Scientist: This plasmid stabilization protein offers a largely helical surface where greasy side chains lie among lysines and polar groups. A binder has to cover the greasy parts without cutting the polar ones off from water or a partner.

The target is: MGKIRWTEKASNNLQAIHAYIAKDSKTYATRFIKSLIKATTKLEMMPRCGRIVPELESYKFREVIYQNYRIVYRIIEDTEDIEILAVVHGAREIKTAFRQEWEL

The starting minibinder is: QEELKRGIEAMAERMARKDPHLARVPYNIAMSVIDGAKGKSEGEQRAAYQFAYDFAADLHEIVFNQ

Computed backbone of the complex, before any changes:
Amino acid sequence: MGKIRWTEKASNNLQAIHAYIAKDSKTYATRFIKSLIKATTKLEMMPRCGRIVPELESYKFREVIYQNYRIVYRIIEDTEDIEILAVVHGAREIKTAFRQEWEL
Amino acid sequence: QEELKRGIEAMAERMARKDPHLARVPYNIAMSVIDGAKGKSEGEQRAAYQFAYDFAADLHEIVFNQ
């Protein structure tokens, strides 16, 4: 059984999302970050429940969605570990984030 | 109030042993909440410390409750 691991990029994404929402409501922003993290916990038991990311030309990348935020992850073949790669809003952010950081 | 801050730090350190990148989220957000209450009433500052602690504790439980 694999475990969930967050990348530095995904962690930074969470903090930026919190800062953005906190301009309107710090309480709601904090609650929202908890919900984003909680939305990933099922992946330990159901690693393939997220759909393939349609914007990325690779079947390695999956996503779960929470309120228009896309939580992009991959499954590490050897261990079934779940690596949370990014938390982004919208299709443009996905293509920019993954195209520039490397298409293998 | 210093005790609550120390509790937040301890929880973040424990989380970091499991997921070092995720652990920065509860710490940084909790400190931001506390900092945002500076200059407000004593009651509001106390509420901010408790809210920050409860948030960090909730995240700690989520990370370790699996």

Colleague: The structures and effects we discuss come from a prediction model, and real binding may differ. Each candidate carries a mutation in the binder and is compared with the template, the best design so far.

Scientist: Binder V25, in helix 2, rests against target S11 and L14. Is V25H expected to increase affinity?

Colleague: No; a large decrease is expected. The binder can no longer be placed reliably on the target. Histidine is probably too bulky for this spot.

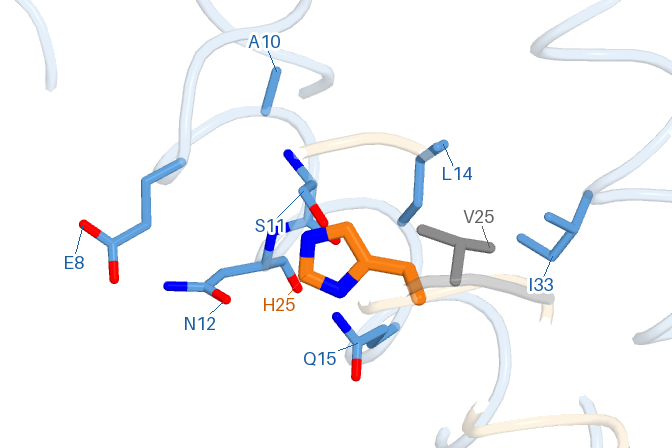
V25H overlaid on the template's pose, with the old side chain gray, the new one orange, and target residues including S11, L14 and Q15 blue. These views use one predicted model apiece and draw its polar contacts as dashes; only those that persist from model to model count as bonds in the text.

Scientist: A turn along, I29 touches target H18 and I33. What's I29H likely to do to binding?

Colleague: Likely diminish it greatly, so the template stays. Again no trustworthy bound arrangement emerges. A polar ring presumably substitutes poorly for a hydrocarbon beside the target's isoleucine.

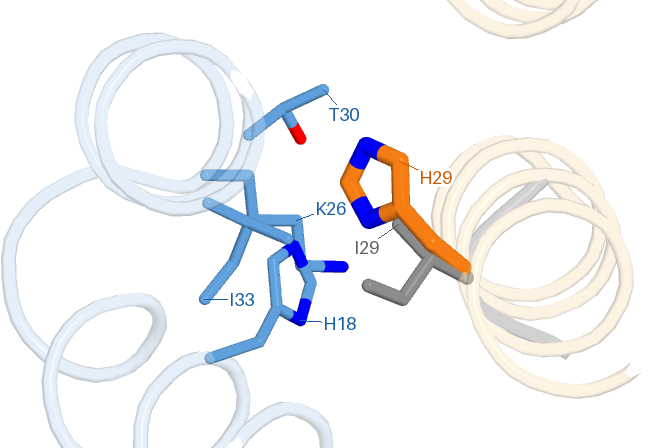
I29H overlaid on the template's pose, near target H18, K26, T30 and I33.

Scientist: Loop residue D19 lies against target W6 and hydrogen-bonds to its backbone. Would D19M make the binder better?

Colleague: Probably, yes, and it becomes the template. M19 trades those contacts for target I4. Binder L22 gains a backbone hydrogen bond to target S11, and V25 and I29 reach target Q15 and T30 respectively, while I62 leaves target K34. The benefit may come from nonpolar contact, loss of the charge or this resettling.

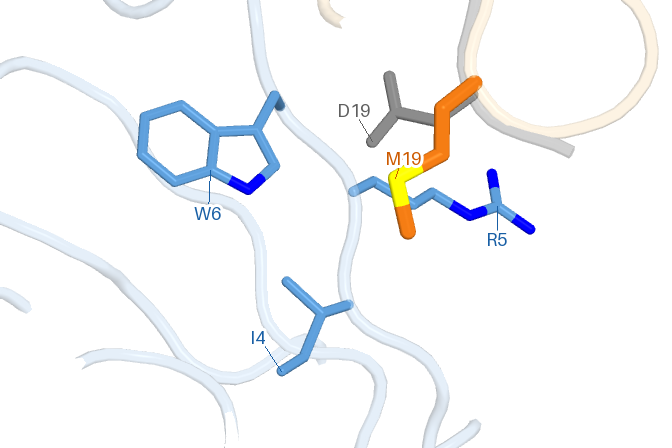
D19M beside target I4, R5 and W6.

Scientist: Q1, at the binder's N-terminus, has no lasting target contact. How would Q1M change the interaction?

Colleague: It would strengthen it, by the prediction, and it joins the template. M1 also stays off the target, so contacts don't explain the gain.

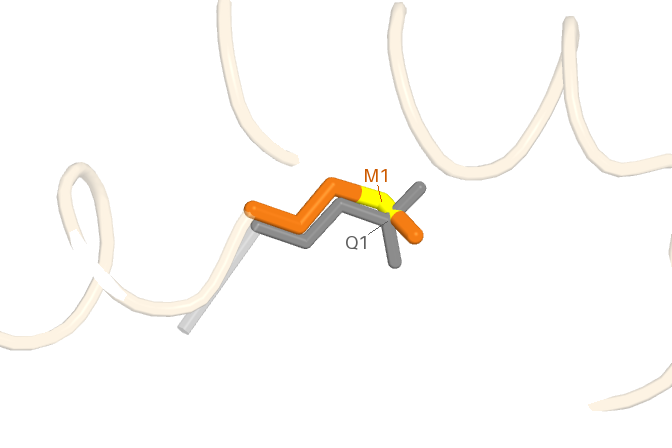
Q1M, with no target residue close enough to draw.

Scientist: P26 sits in helix 2 without consistently touching the target. Is P26I expected to increase affinity?

Colleague: Yes, a large increase is expected, and the mutation is kept. I26 makes no steady contact either. Binder V33 gains target T30, while M19 loosens from target I4 and H21 loses its backbone hydrogen bond to target S11. Proline cannot donate a helical hydrogen bond, so replacing it may steady the helix that presents V25 and I29.

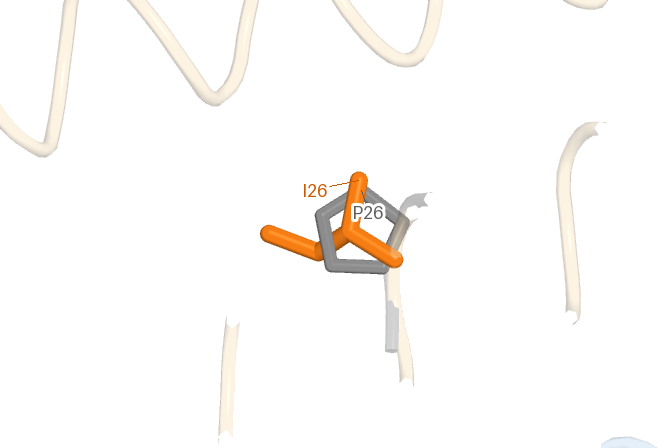
P26I, with no target residue within drawing range.

Scientist: On that helix, N28 leans on target Q15 and hydrogen-bonds to it. What's N28S likely to do to binding?

Colleague: Likely nothing, so N28 stays. Serine gives up the packing but keeps the hydrogen bond, which may be enough.

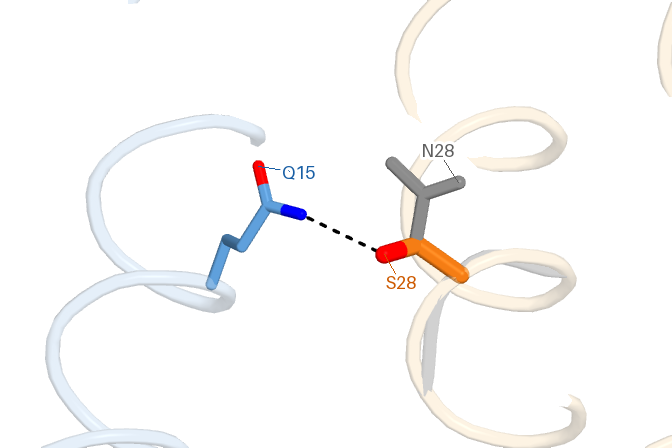
N28S beside target Q15.

Scientist: V33, further along helix 2, meets target K26 and T30. Would V33D make the binder better?

Colleague: Probably not; it looks unchanged and isn't kept. D33 retains both neighbors and hydrogen-bonds to T30, while binder S32 gains a hydrogen bond to target K26. These may only repay the cost of taking water from a carboxylate.

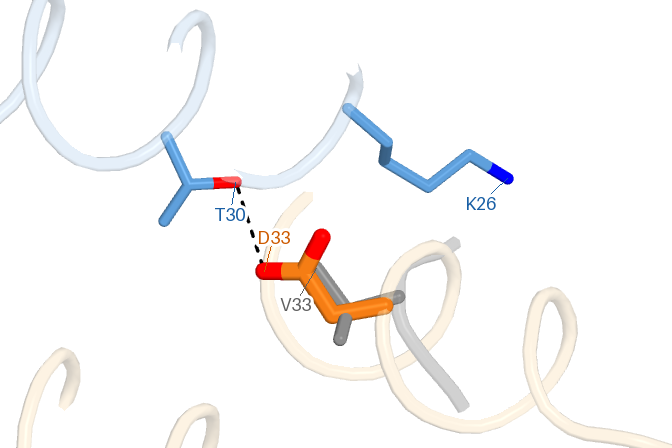
V33D with target K26 and T30.

Scientist: H60, in helix 3, has no regular partner on the target. How would H60E change the interaction?

Colleague: It likely wouldn't change it, and the template stands. E60 finds no partner either, so its charge probably matters little.

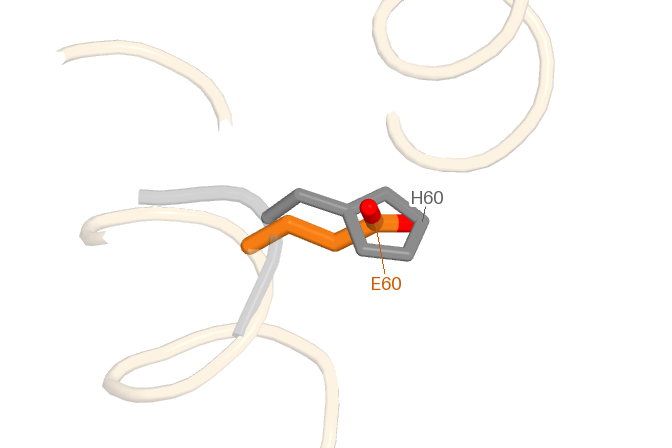
H60E, with no target residue near enough to show.

Scientist: I62, also in helix 3, presses against target K38. Is I62S expected to increase affinity?

Colleague: No; no change is expected, so I62 remains. Serine only grazes target K38 and T41. Binder neighbors may compensate: D58 forms a salt bridge with K38, L59 settles against it, and V63 reaches target I37.

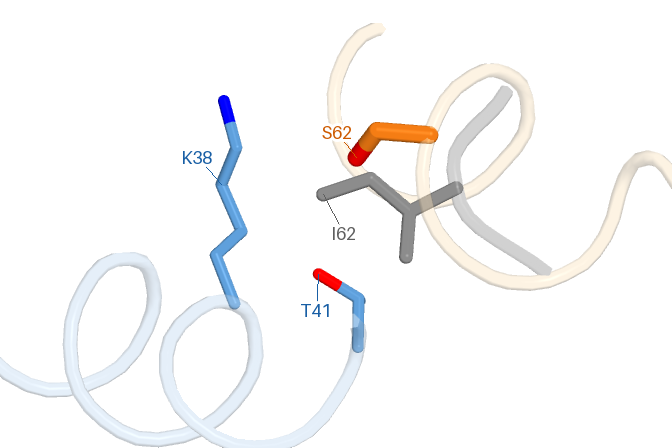
I62S near target K38 and T41.

Scientist: In the template's loop, M19 now just brushes target I4 and W6. What's M19N likely to do to binding?

Colleague: Likely nothing, and methionine stays. N19 hydrogen-bonds to the backbone of both residues. Binder Q66 gains contact with target I4 and E44, while N28 loses its packing against target Q15. Apparently a neutral polar side chain serves here as well as a greasy one.

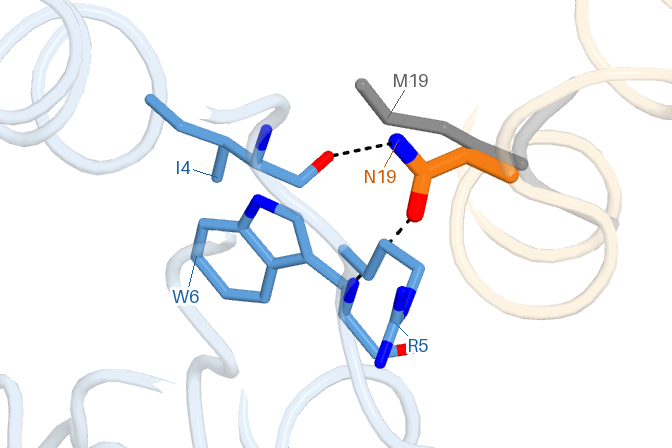
M19N alongside target I4, R5 and W6.

Scientist: D58, in helix 3, lies against target K34 and forms a salt bridge with it. Would D58S make the binder better?

Colleague: Probably not; it looks unchanged and is set aside. S58 hardly reaches K34. Binder Q66 gains a hydrogen bond to the backbone of target I4, and N28 again stops packing against target Q15. The salt bridge may be worth little because water competes for both charges.

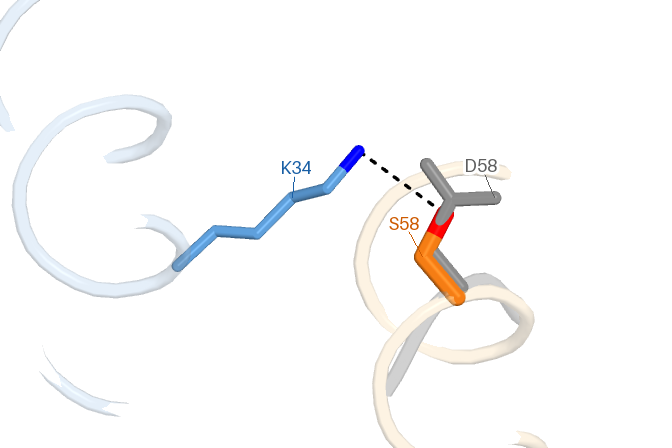
D58S near target K34.

Scientist: The binder's C-terminal Q66 skims target I4, T41 and E44. How would Q66V change the interaction?

Colleague: It likely wouldn't change it, so Q66 stays. Valine sits against I4 and T41, but a chain end may be too mobile to profit.

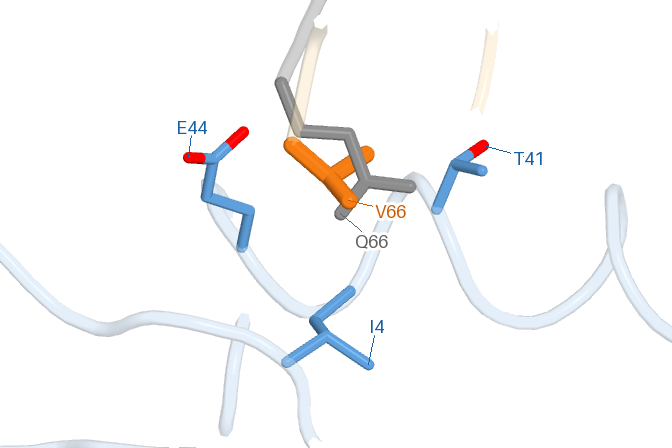
Q66V with target I4, T41 and E44.

Scientist: H21, early in helix 2, rests on target T7 and E8. Is H21F expected to increase affinity?

Colleague: No; no change is expected, and it isn't adopted. Phenylalanine covers the same residues, suggesting that either ring suffices.

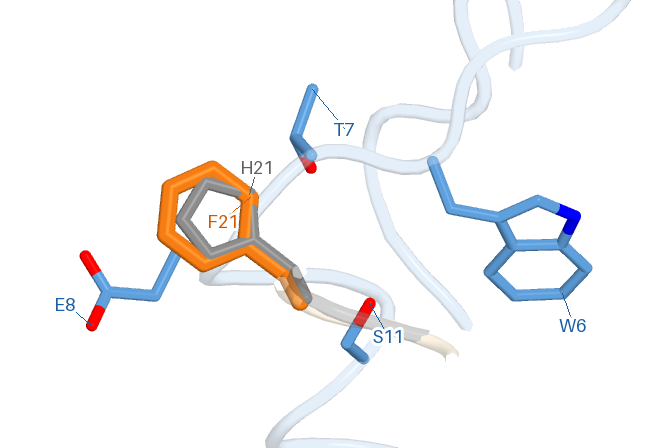
H21F beside target W6, T7, E8 and S11.

Scientist: Nearby, binder R24 hydrogen-bonds to target N12. What's R24T likely to do to binding?

Colleague: Likely nothing; the template keeps arginine. T24 has no persistent target contact, so that bond seems dispensable. In the starting design R24 pairs with target E8 instead, which fits a flexible side chain at the rim.

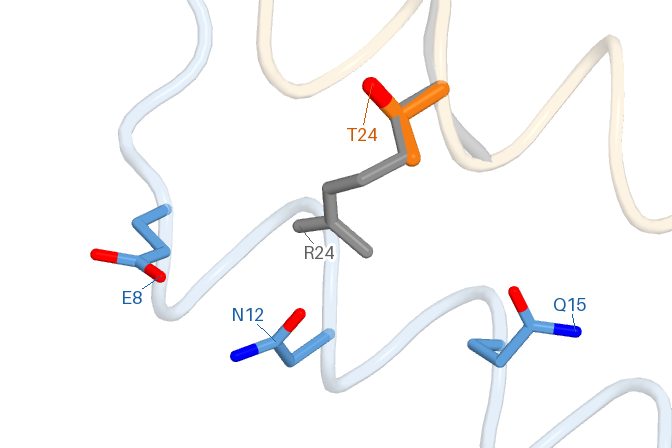
R24T near target E8, N12 and Q15.

Scientist: Back in helix 3, I62 touches target K38. Would I62V make the binder better?

Colleague: Probably not; it looks unchanged, so I62 stays. Valine still reaches K38. Since serine is tolerated too, size appears to matter little here.

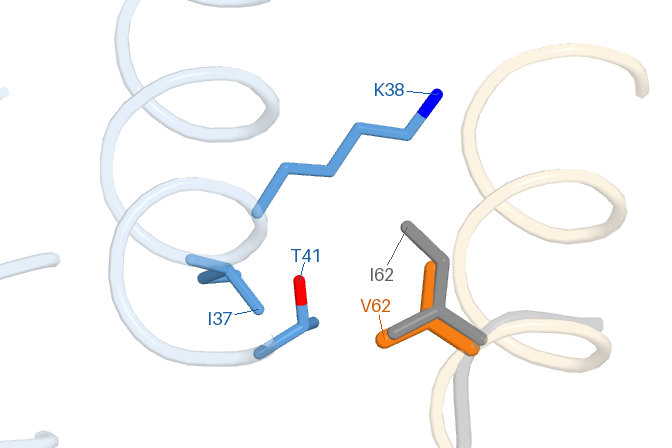
I62V with target I37, K38 and T41.

Scientist: In helix 2, V25 now contacts target S11 and Q15. How would V25T change the interaction?

Colleague: It likely wouldn't change it, and valine remains. T25 fits against target L14 and Q15 and hydrogen-bonds to the backbone of S11. Threonine is shaped much like valine, which suggests that histidine's trouble is bulk, although that candidate has an earlier template.

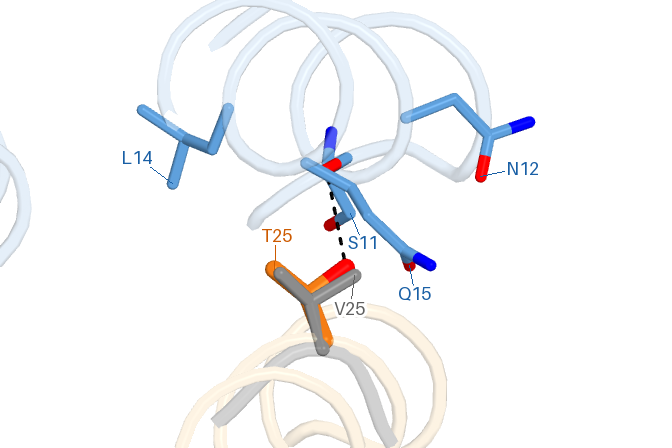
V25T among target S11, N12, L14 and Q15.

Scientist: Take D58 again, with its packing and salt bridge to target K34. Is D58N expected to increase affinity?

Colleague: No; no change is expected, and the template holds. N58 still lies against K34 without the salt bridge. As with serine, the charge seems optional.

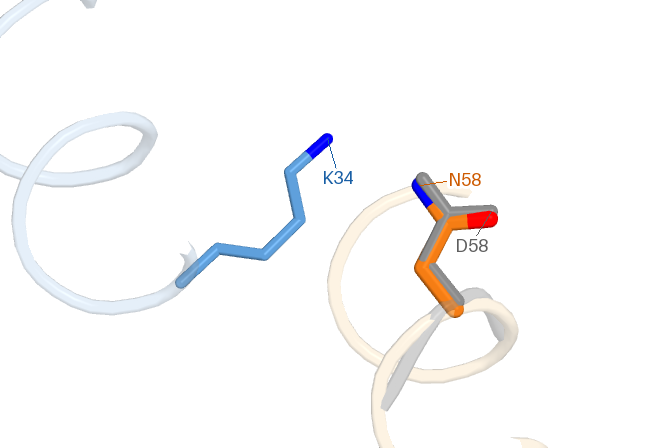
D58N beside target K34.

Scientist: Which design comes out best overall?

Colleague: The one carrying Q1M, D19M and P26I, which is predicted to bind far better than the start.

Its sequence is: MEELKRGIEAMAERMARKMPHLARVIYNIAMSVIDGAKGKSEGEQRAAYQFAYDFAADLHEIVFNQ

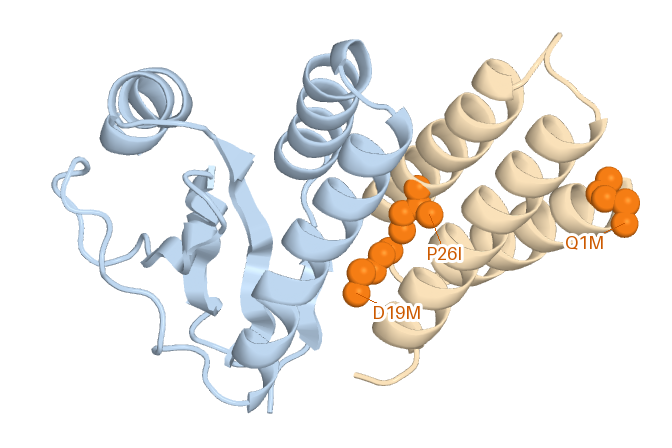
The whole final complex, with the target pale blue, the binder pale orange, and the Q1M, D19M and P26I side chains as orange spheres.

Scientist: So what does this target want from a binder?

Colleague: The predictions favor a mostly nonpolar face built from two helices. On binder helix 2, L22 covers target W6 and I37, V25 meets target S11 and Q15, and I29 lies against target H18, T30 and I33. On helix 3, F51, F55 and L59 cover the target stretch from T27 to I37. Those three and L22 are never varied, so their importance is inferred from contacts alone.

The clearest preferences are a compact side chain at binder position 25, valine or threonine, and isoleucine over histidine at 29. Isoleucine is strongly favored over proline at 26, probably for the helix's sake. Position 19 does well with uncharged methionine or asparagine, and methionine is favored at 1 for reasons the contacts don't reveal.

Binder positions 21, 24, 28, 33, 58, 60, 62 and 66 tolerate the mutations tried, and extra hydrogen bonds or salt bridges around them bring no predicted gain. What the predictions advise avoiding is histidine at 25 or 29, proline at 26 and, less strongly, aspartate at 19.